# Mutating a nanobody against a Neiella antitoxin protein

Target, an antitoxin Xre/MbcA/ParS-like toxin-binding domain-containing protein from Neiella: MDHYKSIFELARKVLGDRRLAESWMTTKLASLNNQTPEELLKSSANGHKELEGYLSNMLDVMCGAK

Starting nanobody, numbered sequentially along its chain: QVQLVETGGGLVQPGGSLKLSCAASGSTFRLLNLGWYRQAPGKQRELVATMSANGGTKSEDSVKGRFTISRDNAKNTVYLQMNSLKPEDTAVYYCNAGHLLFPSTSYWGQGTQVTVSS

Structure prediction before any mutation:
């Protein structure tokens, strides 16, 4: 399974723009110990699940689920 | 890449009202933490009111009860309703945004002048 493609498509859905999703994949995030999402996917076996949870939470915010 | 454009400033008499608008583009509006700041001549920029992406609001004591922040997600716009205006509210008002997915970046509009004078 291509975890990068899966996470990228979810980010694109959340951000609504392909270029923003590309930018996010290379953005260092304090919540990810100053790693980028791309780096986390390469360095951690659980990176994709962690990122799915992160983006899923953002979708909940977008839908007004509290 | 969030672009913010403020409108609605102007000259108003003490006791009057104005409603400022800030239209946002370039990103998902519902993921923005939004704020209004102001800067009077010779003073530091100060926070006026905030609205988190989750809908929580907060206003500074000096404007509490007079200014109300609100948002319209369908129009990608945040508002500042300013009532009972005083000369000391005279300032350039700035819209500010932070994006939940890009937390290290802050976005600013160009500002709109509010002048409260007789």
């Amino acid at each position: 399974m291509d975890h990068y493609k899966s996470i990228f498509e979810l980010a694109r859905k959340v951000l609504g723009d392909r270029r923003l999703a590309e930018s996010w994949m290379t953005t260092k995030l304090a919540s990810l110990n100053n790693q980028t999402p791309e780096e986390l996917l390469k360095s951690s076996a659980n990176g994709h699940k962690e990122l799915e949870g992160y983006l899923s939470n953002m979708l909940d915010v977008m839908c007004g689920a509290k | 890449q969030v672009q913010l454009v403020e409108t609605g400033g102007g000259l108003v008499q003490p006791g009057g009202s104005l409603k400022l608008s800030c239209a946002a583009s370039g990103s998902t509006f519902r993921l923005l933490n939004l704020g209004w700041y102001r800067q009077a001549p010779g003073k530091q920029r100060e926070l006026v009111a905030t609205m988190s992406a989750n809908g929580g609001t907060k206003s500074e004591d000096s404007v509490k009860g007079r200014f109300t922040i609100s948002r319209d997600n369908a129009k990608n716009t945040v508002y500042l309703q300013m009532n009972s205006l005083k000369p000391e509210d005279t300032a350039v008002y700035y819209c500010n945004a932070g994006h939940l997915l890009f937390p290290s970046t802050s976005y600013w509009g160009q500002g709109t002048q509010v002048t409260v004078s007789s």

All structures and effects on binding were computed predictions, not measurements.

## The binder's loops around target Met58 and Met62

The first variant introduced T28K+R30M+L100Q into the starting nanobody, the initial template. In CDR1, binder Thr28 and Arg30 lay against target Met62, with Arg30 also hydrogen-bonded to its backbone; in CDR3, Leu100 touched target Met58. The substitutions were predicted to reduce affinity sharply. No reliable binding arrangement emerged, perhaps because charged and polar groups suited these methionines poorly. Nothing from this variant was kept.

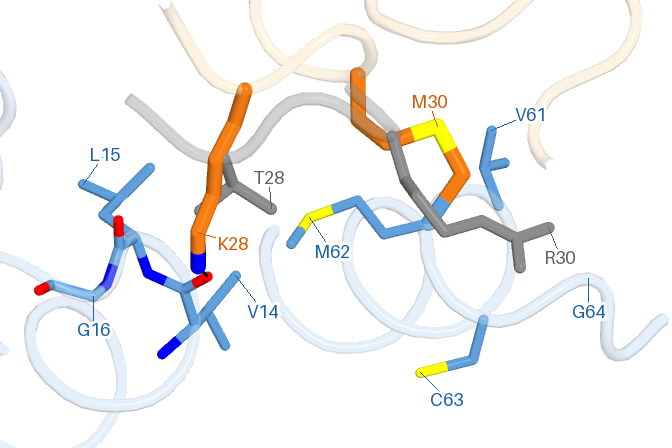
T28K and R30M near target Leu15, Val61 and Met62, with old side chains gray, new ones orange and target residues blue. Only one of the repeated predictions is pictured each time, with dashes for its possible hydrogen bonds; the discussion ignores those that don't recur across predictions.

R30T+N54L+P103K altered all three loops. Binder Arg30 contacted target Met62, Asn54 grazed target Lys66, and Pro103 rested on target Leu29. With these mutations, the complex was expected to be far less stable. The nanobody's position became uncertain, and the template stood. Threonine may have been too short to replace arginine, or lysine a poor partner for Leu29.

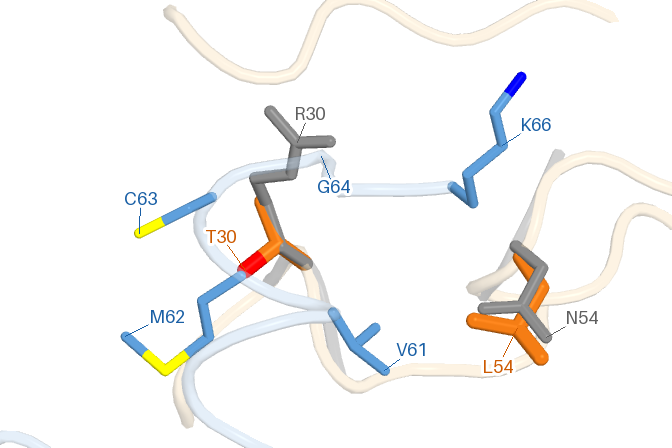
R30T and N54L overlaid on the template's pose, near target Met62 and Lys66.

In L31I+A53L+L101Y, binder Leu31 had been nestled against target Met58, Val61 and Met62, while Ala53 just reached Val61. Binder Leu101 had contacted target Leu15, Trp24, Tyr54 and Met58, and its backbone had hydrogen-bonded to Trp24. The prediction was a much poorer binder than the template. It could not be placed reliably and was dropped. Both leucines had several neighbors, so changing their shape may have spoiled the fit.

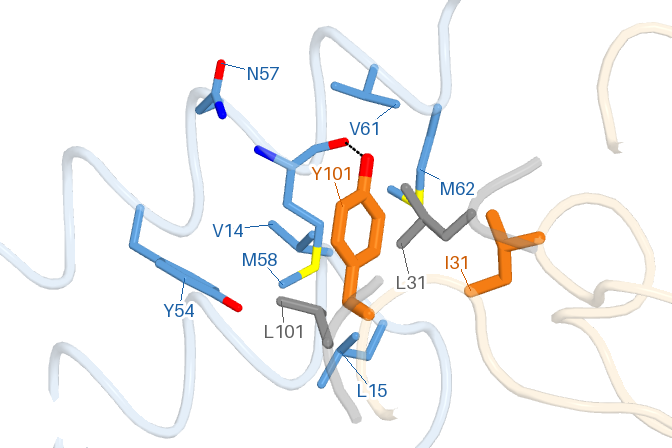
L101Y and L31I with target Leu15, Tyr54, Met58 and Met62.

H99F+L100F+L101M changed three consecutive CDR3 residues: His99, which brushed target Leu15; Leu100, on target Met58; and Leu101, beside target Trp24 and Tyr54. This variant was predicted to bind much more weakly and was discarded. There was no dependable complex to inspect, and the three mutations could not be judged separately.

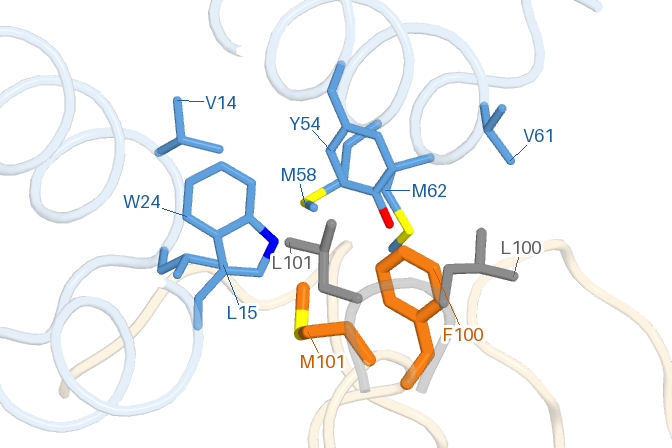
L101M and L100F with target Leu15, Trp24, Tyr54 and Met58.

## The hydrophobic patch around target Leu15 and Trp24

L101Y alone replaced the binder leucine that sat among target Leu15, Trp24, Tyr54 and Met58. The computed outcome was a steep decline in binding. No convincing pose remained, so leucine stayed. A rigid ring with a polar hydroxyl probably fitted this hydrophobic site badly, and this mutation could by itself have accounted for the result of L31I+A53L+L101Y.

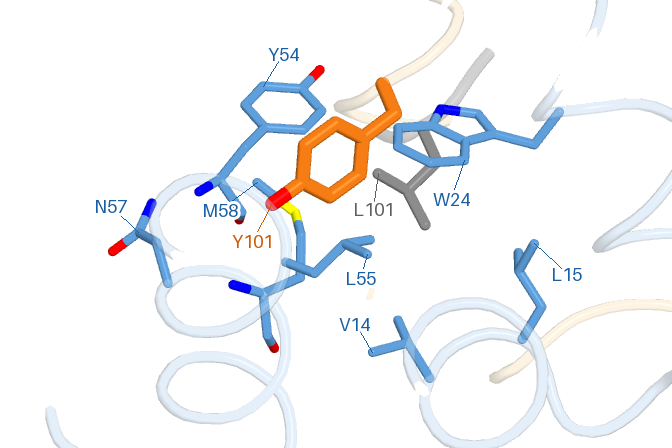
L101Y overlaid on the template's pose, among target Leu15, Trp24, Tyr54 and Met58.

T28I exchanged a hydroxyl for a larger nonpolar branch where the binder touched target Met62. The substitution was predicted to lower affinity greatly. The binding mode became uncertain, and threonine was retained. The contacts offered no explanation, since isoleucine would ordinarily suit a methionine neighbor.

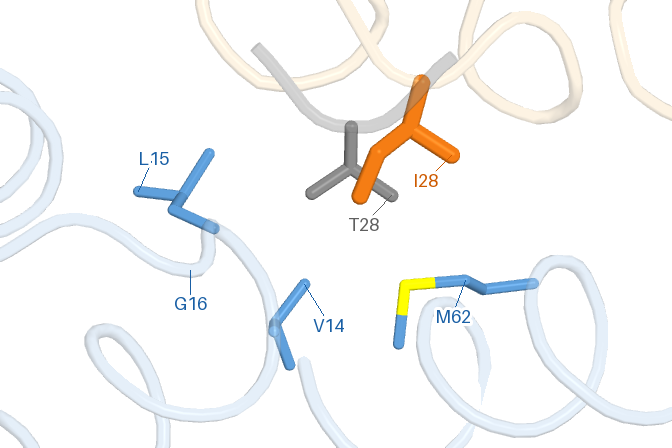
T28I near target Val14, Leu15 and Met62.

L101M, now on its own, again replaced the leucine contacting target Leu15, Trp24, Tyr54 and Met58. The modelled complex was far more stable, and this variant became the template. Met101 kept all four neighbors and also reached target Val14, while binder Ser27 and Thr28 gained hydrogen bonds to the backbone of target Leu15. The backbone bond to Trp24 disappeared, as did binder Pro103's contact with target Leu29. A flexible, unbranched side chain probably settled into the patch better than leucine or tyrosine. In hindsight, H99F or L100F was the likelier liability in the earlier combination.

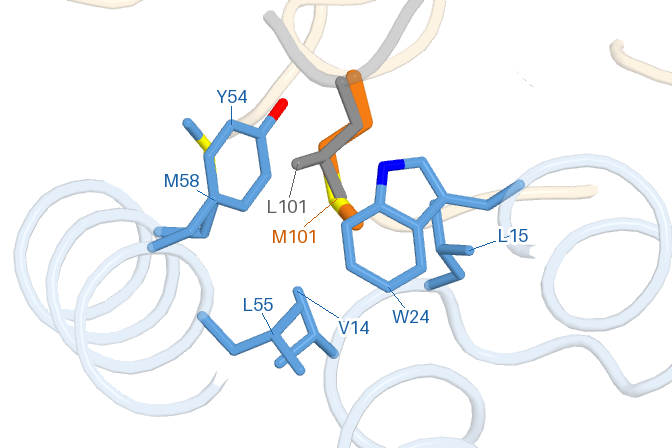
L101M among target Val14, Leu15, Trp24, Tyr54 and Met58.

G26A+T28F+F102I came next. Binder Gly26 skimmed target Asp17 and Leu20; Thr28 touched target Met62 and hydrogen-bonded to the backbones of Val14 and Leu15; and Phe102 covered target Leu15, Leu20, Ser23 and Trp24. The variant was likely a poorer binder than the template and was set aside. Ala26 made no lasting contact, Phe28 met Leu15 and Met62 without hydrogen bonds, and Ile102 missed Ser23. Binder Ser27 also lost its bond, although Arg30 gained target Val61 and Gly64. Extra packing apparently did not offset the lost polar contacts and aromatic ring.

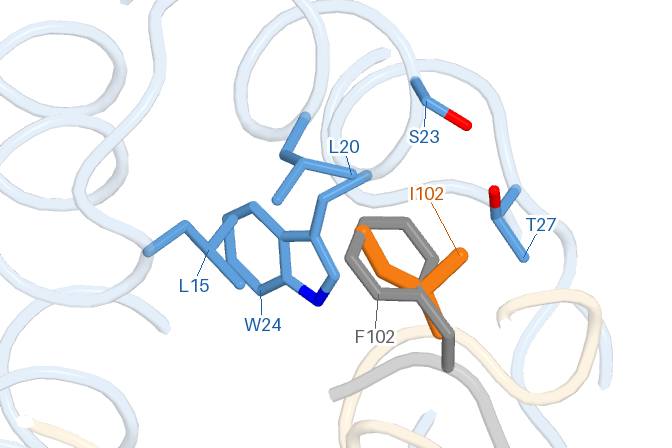
F102I with target Leu15, Leu20, Ser23 and Trp24.

L31Y+H99F+F102M replaced binder Leu31, on target Met58, Val61 and Met62, along with His99 and Phe102, which both touched target Leu15. Binding was predicted to be much weaker than the template's. Lacking a trustworthy pose, the variant was not kept. Tyrosine may have crowded position 31, though H99F had also appeared in an earlier unfavorable combination.

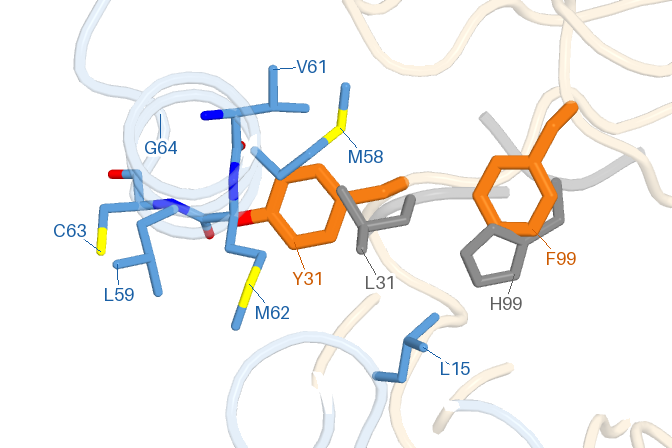
L31Y and H99F overlaid on the template's pose, near target Leu15, Met58 and Met62.

## The flank at target Val61 and the neighboring loop contacts

G26V+L34M+A53F changed peripheral binder positions: Gly26 only grazed target Asp17 and Leu20, and Leu34 and Ala53 had no consistent contacts. The predicted outcome was an improvement, making this the new template. Phe53 reached target Val61, and binder Pro103 regained target Leu29, although Thr28 lost its hydrogen bonds. Neither Val26 nor Met34 engaged the target steadily. The new ring on a hydrophobic neighbor was a plausible cause, but no variant isolated it.

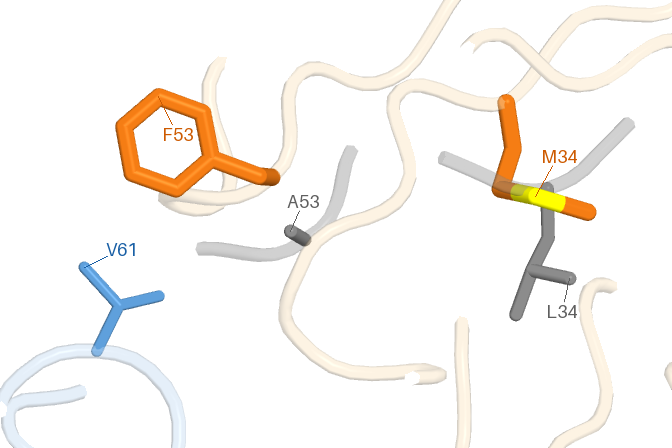
A53F and L34M, with target Val61.

T28S+L31P+L100R affected binder Thr28, now against target Leu15 and Met62; Leu31, against target Met58, Val61 and Met62; and Leu100, against Met58. These substitutions were predicted to cut affinity severely. No credible complex formed, and the template was unchanged. Proline could have distorted CDR1, while arginine brought a charge to a nonpolar contact.

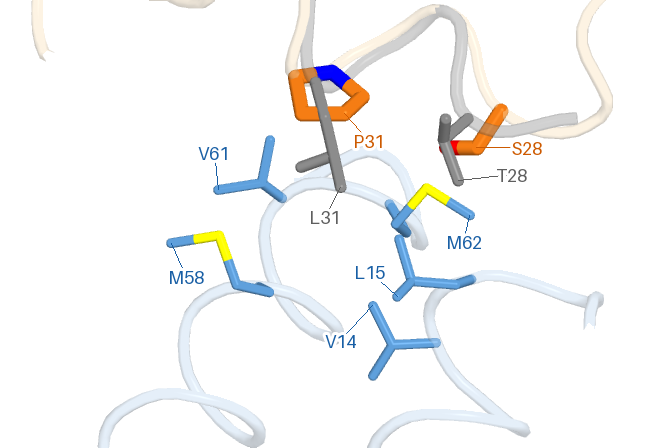
L31P and T28S overlaid on the template's pose, near target Leu15, Met58 and Met62.

S27T added a methyl group to the binder serine that hydrogen-bonded to the backbone of target Leu15. The complex was expected to be about as stable as before, so the template kept serine. Thr27 made the same bond, suggesting that the shared hydroxyl mattered and the methyl added little.

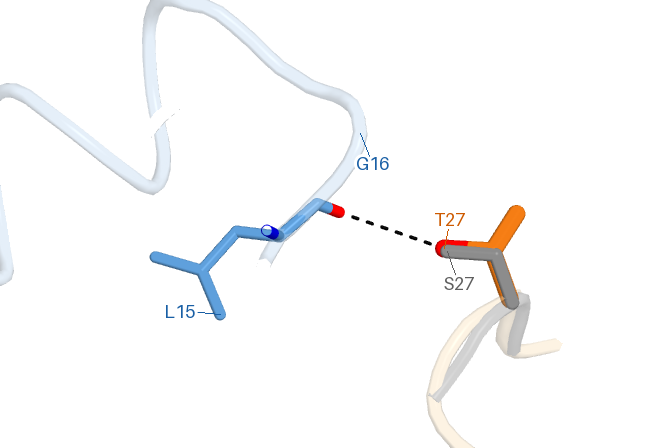
S27T beside target Leu15 and Gly16.

R30M+L100S+M101W replaced binder Arg30 on target Met62, Leu100 on target Met58, and Met101 in the patch formed by target Val14, Leu15, Trp24, Tyr54 and Met58. The prediction was a far poorer binder. It had no well-defined placement and was dropped. Tryptophan, like tyrosine, was probably too bulky at position 101, though the other two mutations may have contributed.

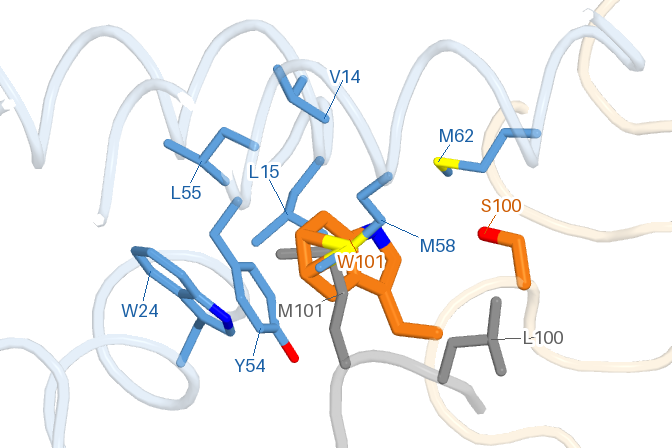
M101W and L100S with target Leu15, Trp24, Tyr54 and Met58.

R30T+L31F+F53Y changed the binder residues around target Val61 and Met62: Arg30 touched Met62, Phe53 touched Val61, and Leu31 touched both, plus Met58. This variant was computed to bind far more weakly and was not adopted. Its orientation on the target was unresolved. Crowding at position 31 or the loss of arginine's reach were possible causes.

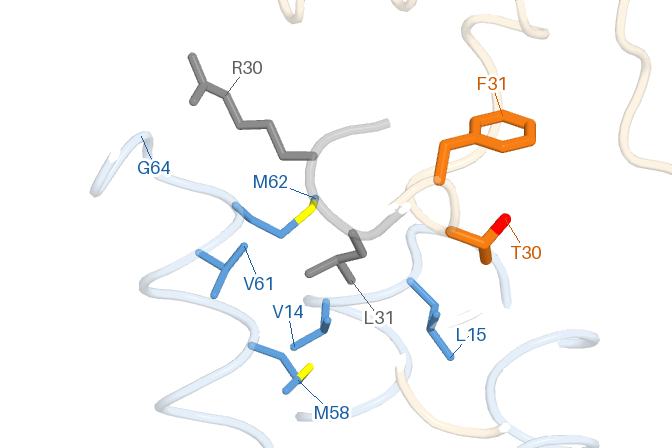
L31F and R30T overlaid on the template's pose, near target Met58, Val61 and Met62.

## The edges at target Leu29 and Leu15

P103V replaced the binder proline resting on target Leu29. The predicted result was a large decline in binding, and proline stayed. Val103 merely brushed target Ala30. The backbones of binder Leu100 and Met101 gained hydrogen bonds to target Tyr54 and Trp24, respectively, but Met101 stopped packing against Tyr54. Because L101M had improved the prediction despite losing the Leu29 contact, proline's main contribution may have been holding CDR3 in shape.

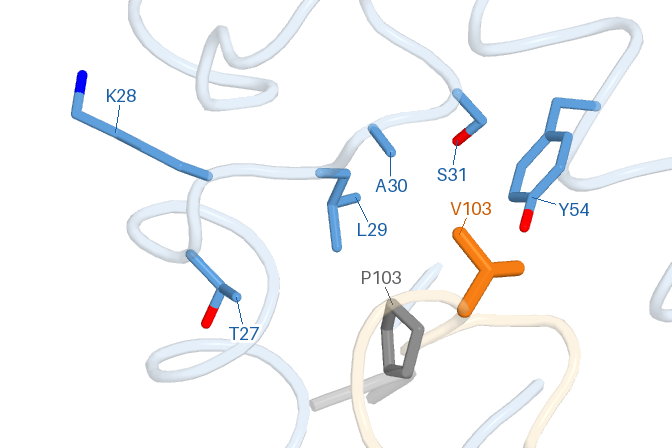
P103V near target Leu29, Ala30 and Tyr54.

V26G+S27T+G56S restored the original glycine and revisited threonine. Binder Val26 and Gly56 had no stable contacts, while Ser27 hydrogen-bonded to the backbone of target Leu15. The substitutions were predicted to enhance affinity, and the variant became the template. Gly26 again skimmed target Asp17 and Leu20, Thr27 kept the bond, and Ser56 stayed clear of the target. Binder Thr28 recovered hydrogen bonds to the backbones of target Val14 and Leu15. Since S27T alone had been neutral, glycine's flexibility may have let CDR1 settle, though an effect of G56S could not be excluded.

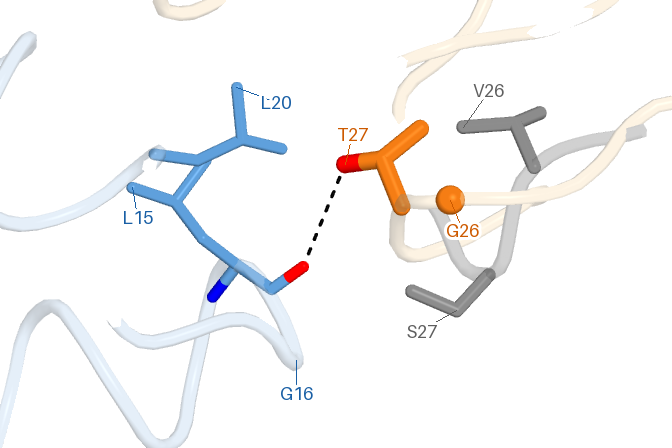
S27T and V26G near target Leu15, Gly16 and Leu20.

T28R+L31R+L100I replaced binder Thr28, with its restored hydrogen bonds; Leu31, against target Val14, Met58, Val61 and Met62; and Leu100, against Met58. With these mutations, the modelled complex was far less stable. No reliable pose was found, and the template stood. Two long, charged side chains were probably ill suited to this largely nonpolar surface.

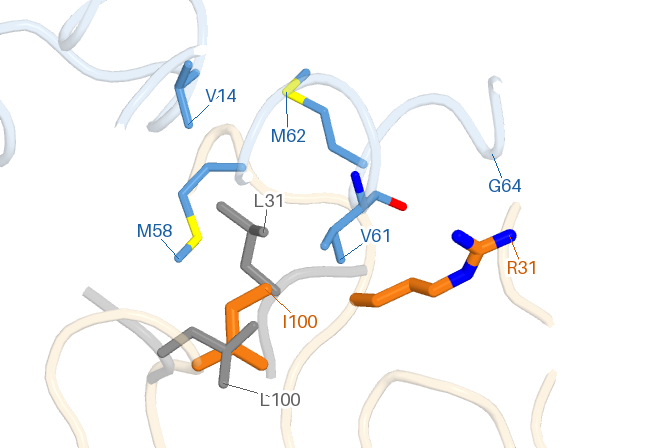
L31R and L100I overlaid on the template's pose, near target Val14, Met58, Val61 and Met62.

## The interface as a whole

The best design carried S27T+L34M+A53F+G56S+L101M. It had a confidently modelled interface and was predicted to bind far better than the starting nanobody.

Final sequence: QVQLVETGGGLVQPGGSLKLSCAASGTTFRLLNMGWYRQAPGKQRELVATMSFNGSTKSEDSVKGRFTISRDNAKNTVYLQMNSLKPEDTAVYYCNAGHLMFPSTSYWGQGTQVTVSS

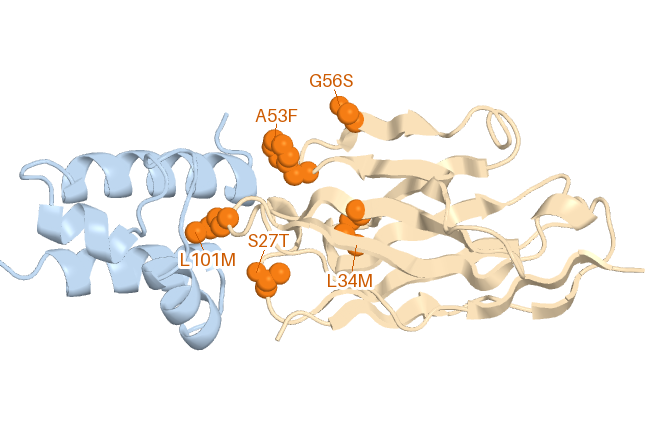
The final complex, with the target pale blue, the binder pale orange and side chains that differ from the start as orange spheres.

The predictions favored hydrophobic side chains of the right shape at the center. The clearest preference was for flexible methionine at binder position 101, among target Val14, Leu15, Trp24, Tyr54 and Met58. Beside it, Phe102 covered target Leu15, Leu20, Ser23 and Trp24, and Pro103 met target Leu29, probably while stiffening the loop. Binder Leu31 and Leu100 shared target Met58, and Phe53 covered target Val61. Every variant that replaced Arg30, Leu31, Leu100 or Phe102 fared worse, though always with other mutations present.

At the rim, the predictions favored hydrogen bonds to the target's backbone: serine or threonine at binder position 27 for Leu15, threonine at 28 for Val14 and Leu15, and arginine at 30 for Met62, with glycine at 26 possibly helping the loop fit. They argued most directly against tyrosine at 101, isoleucine at 28 and valine at 103. More tentatively, they disfavored tryptophan at 101, aromatic rings at 31, 99 and 100, and new charges against the target's hydrophobic face.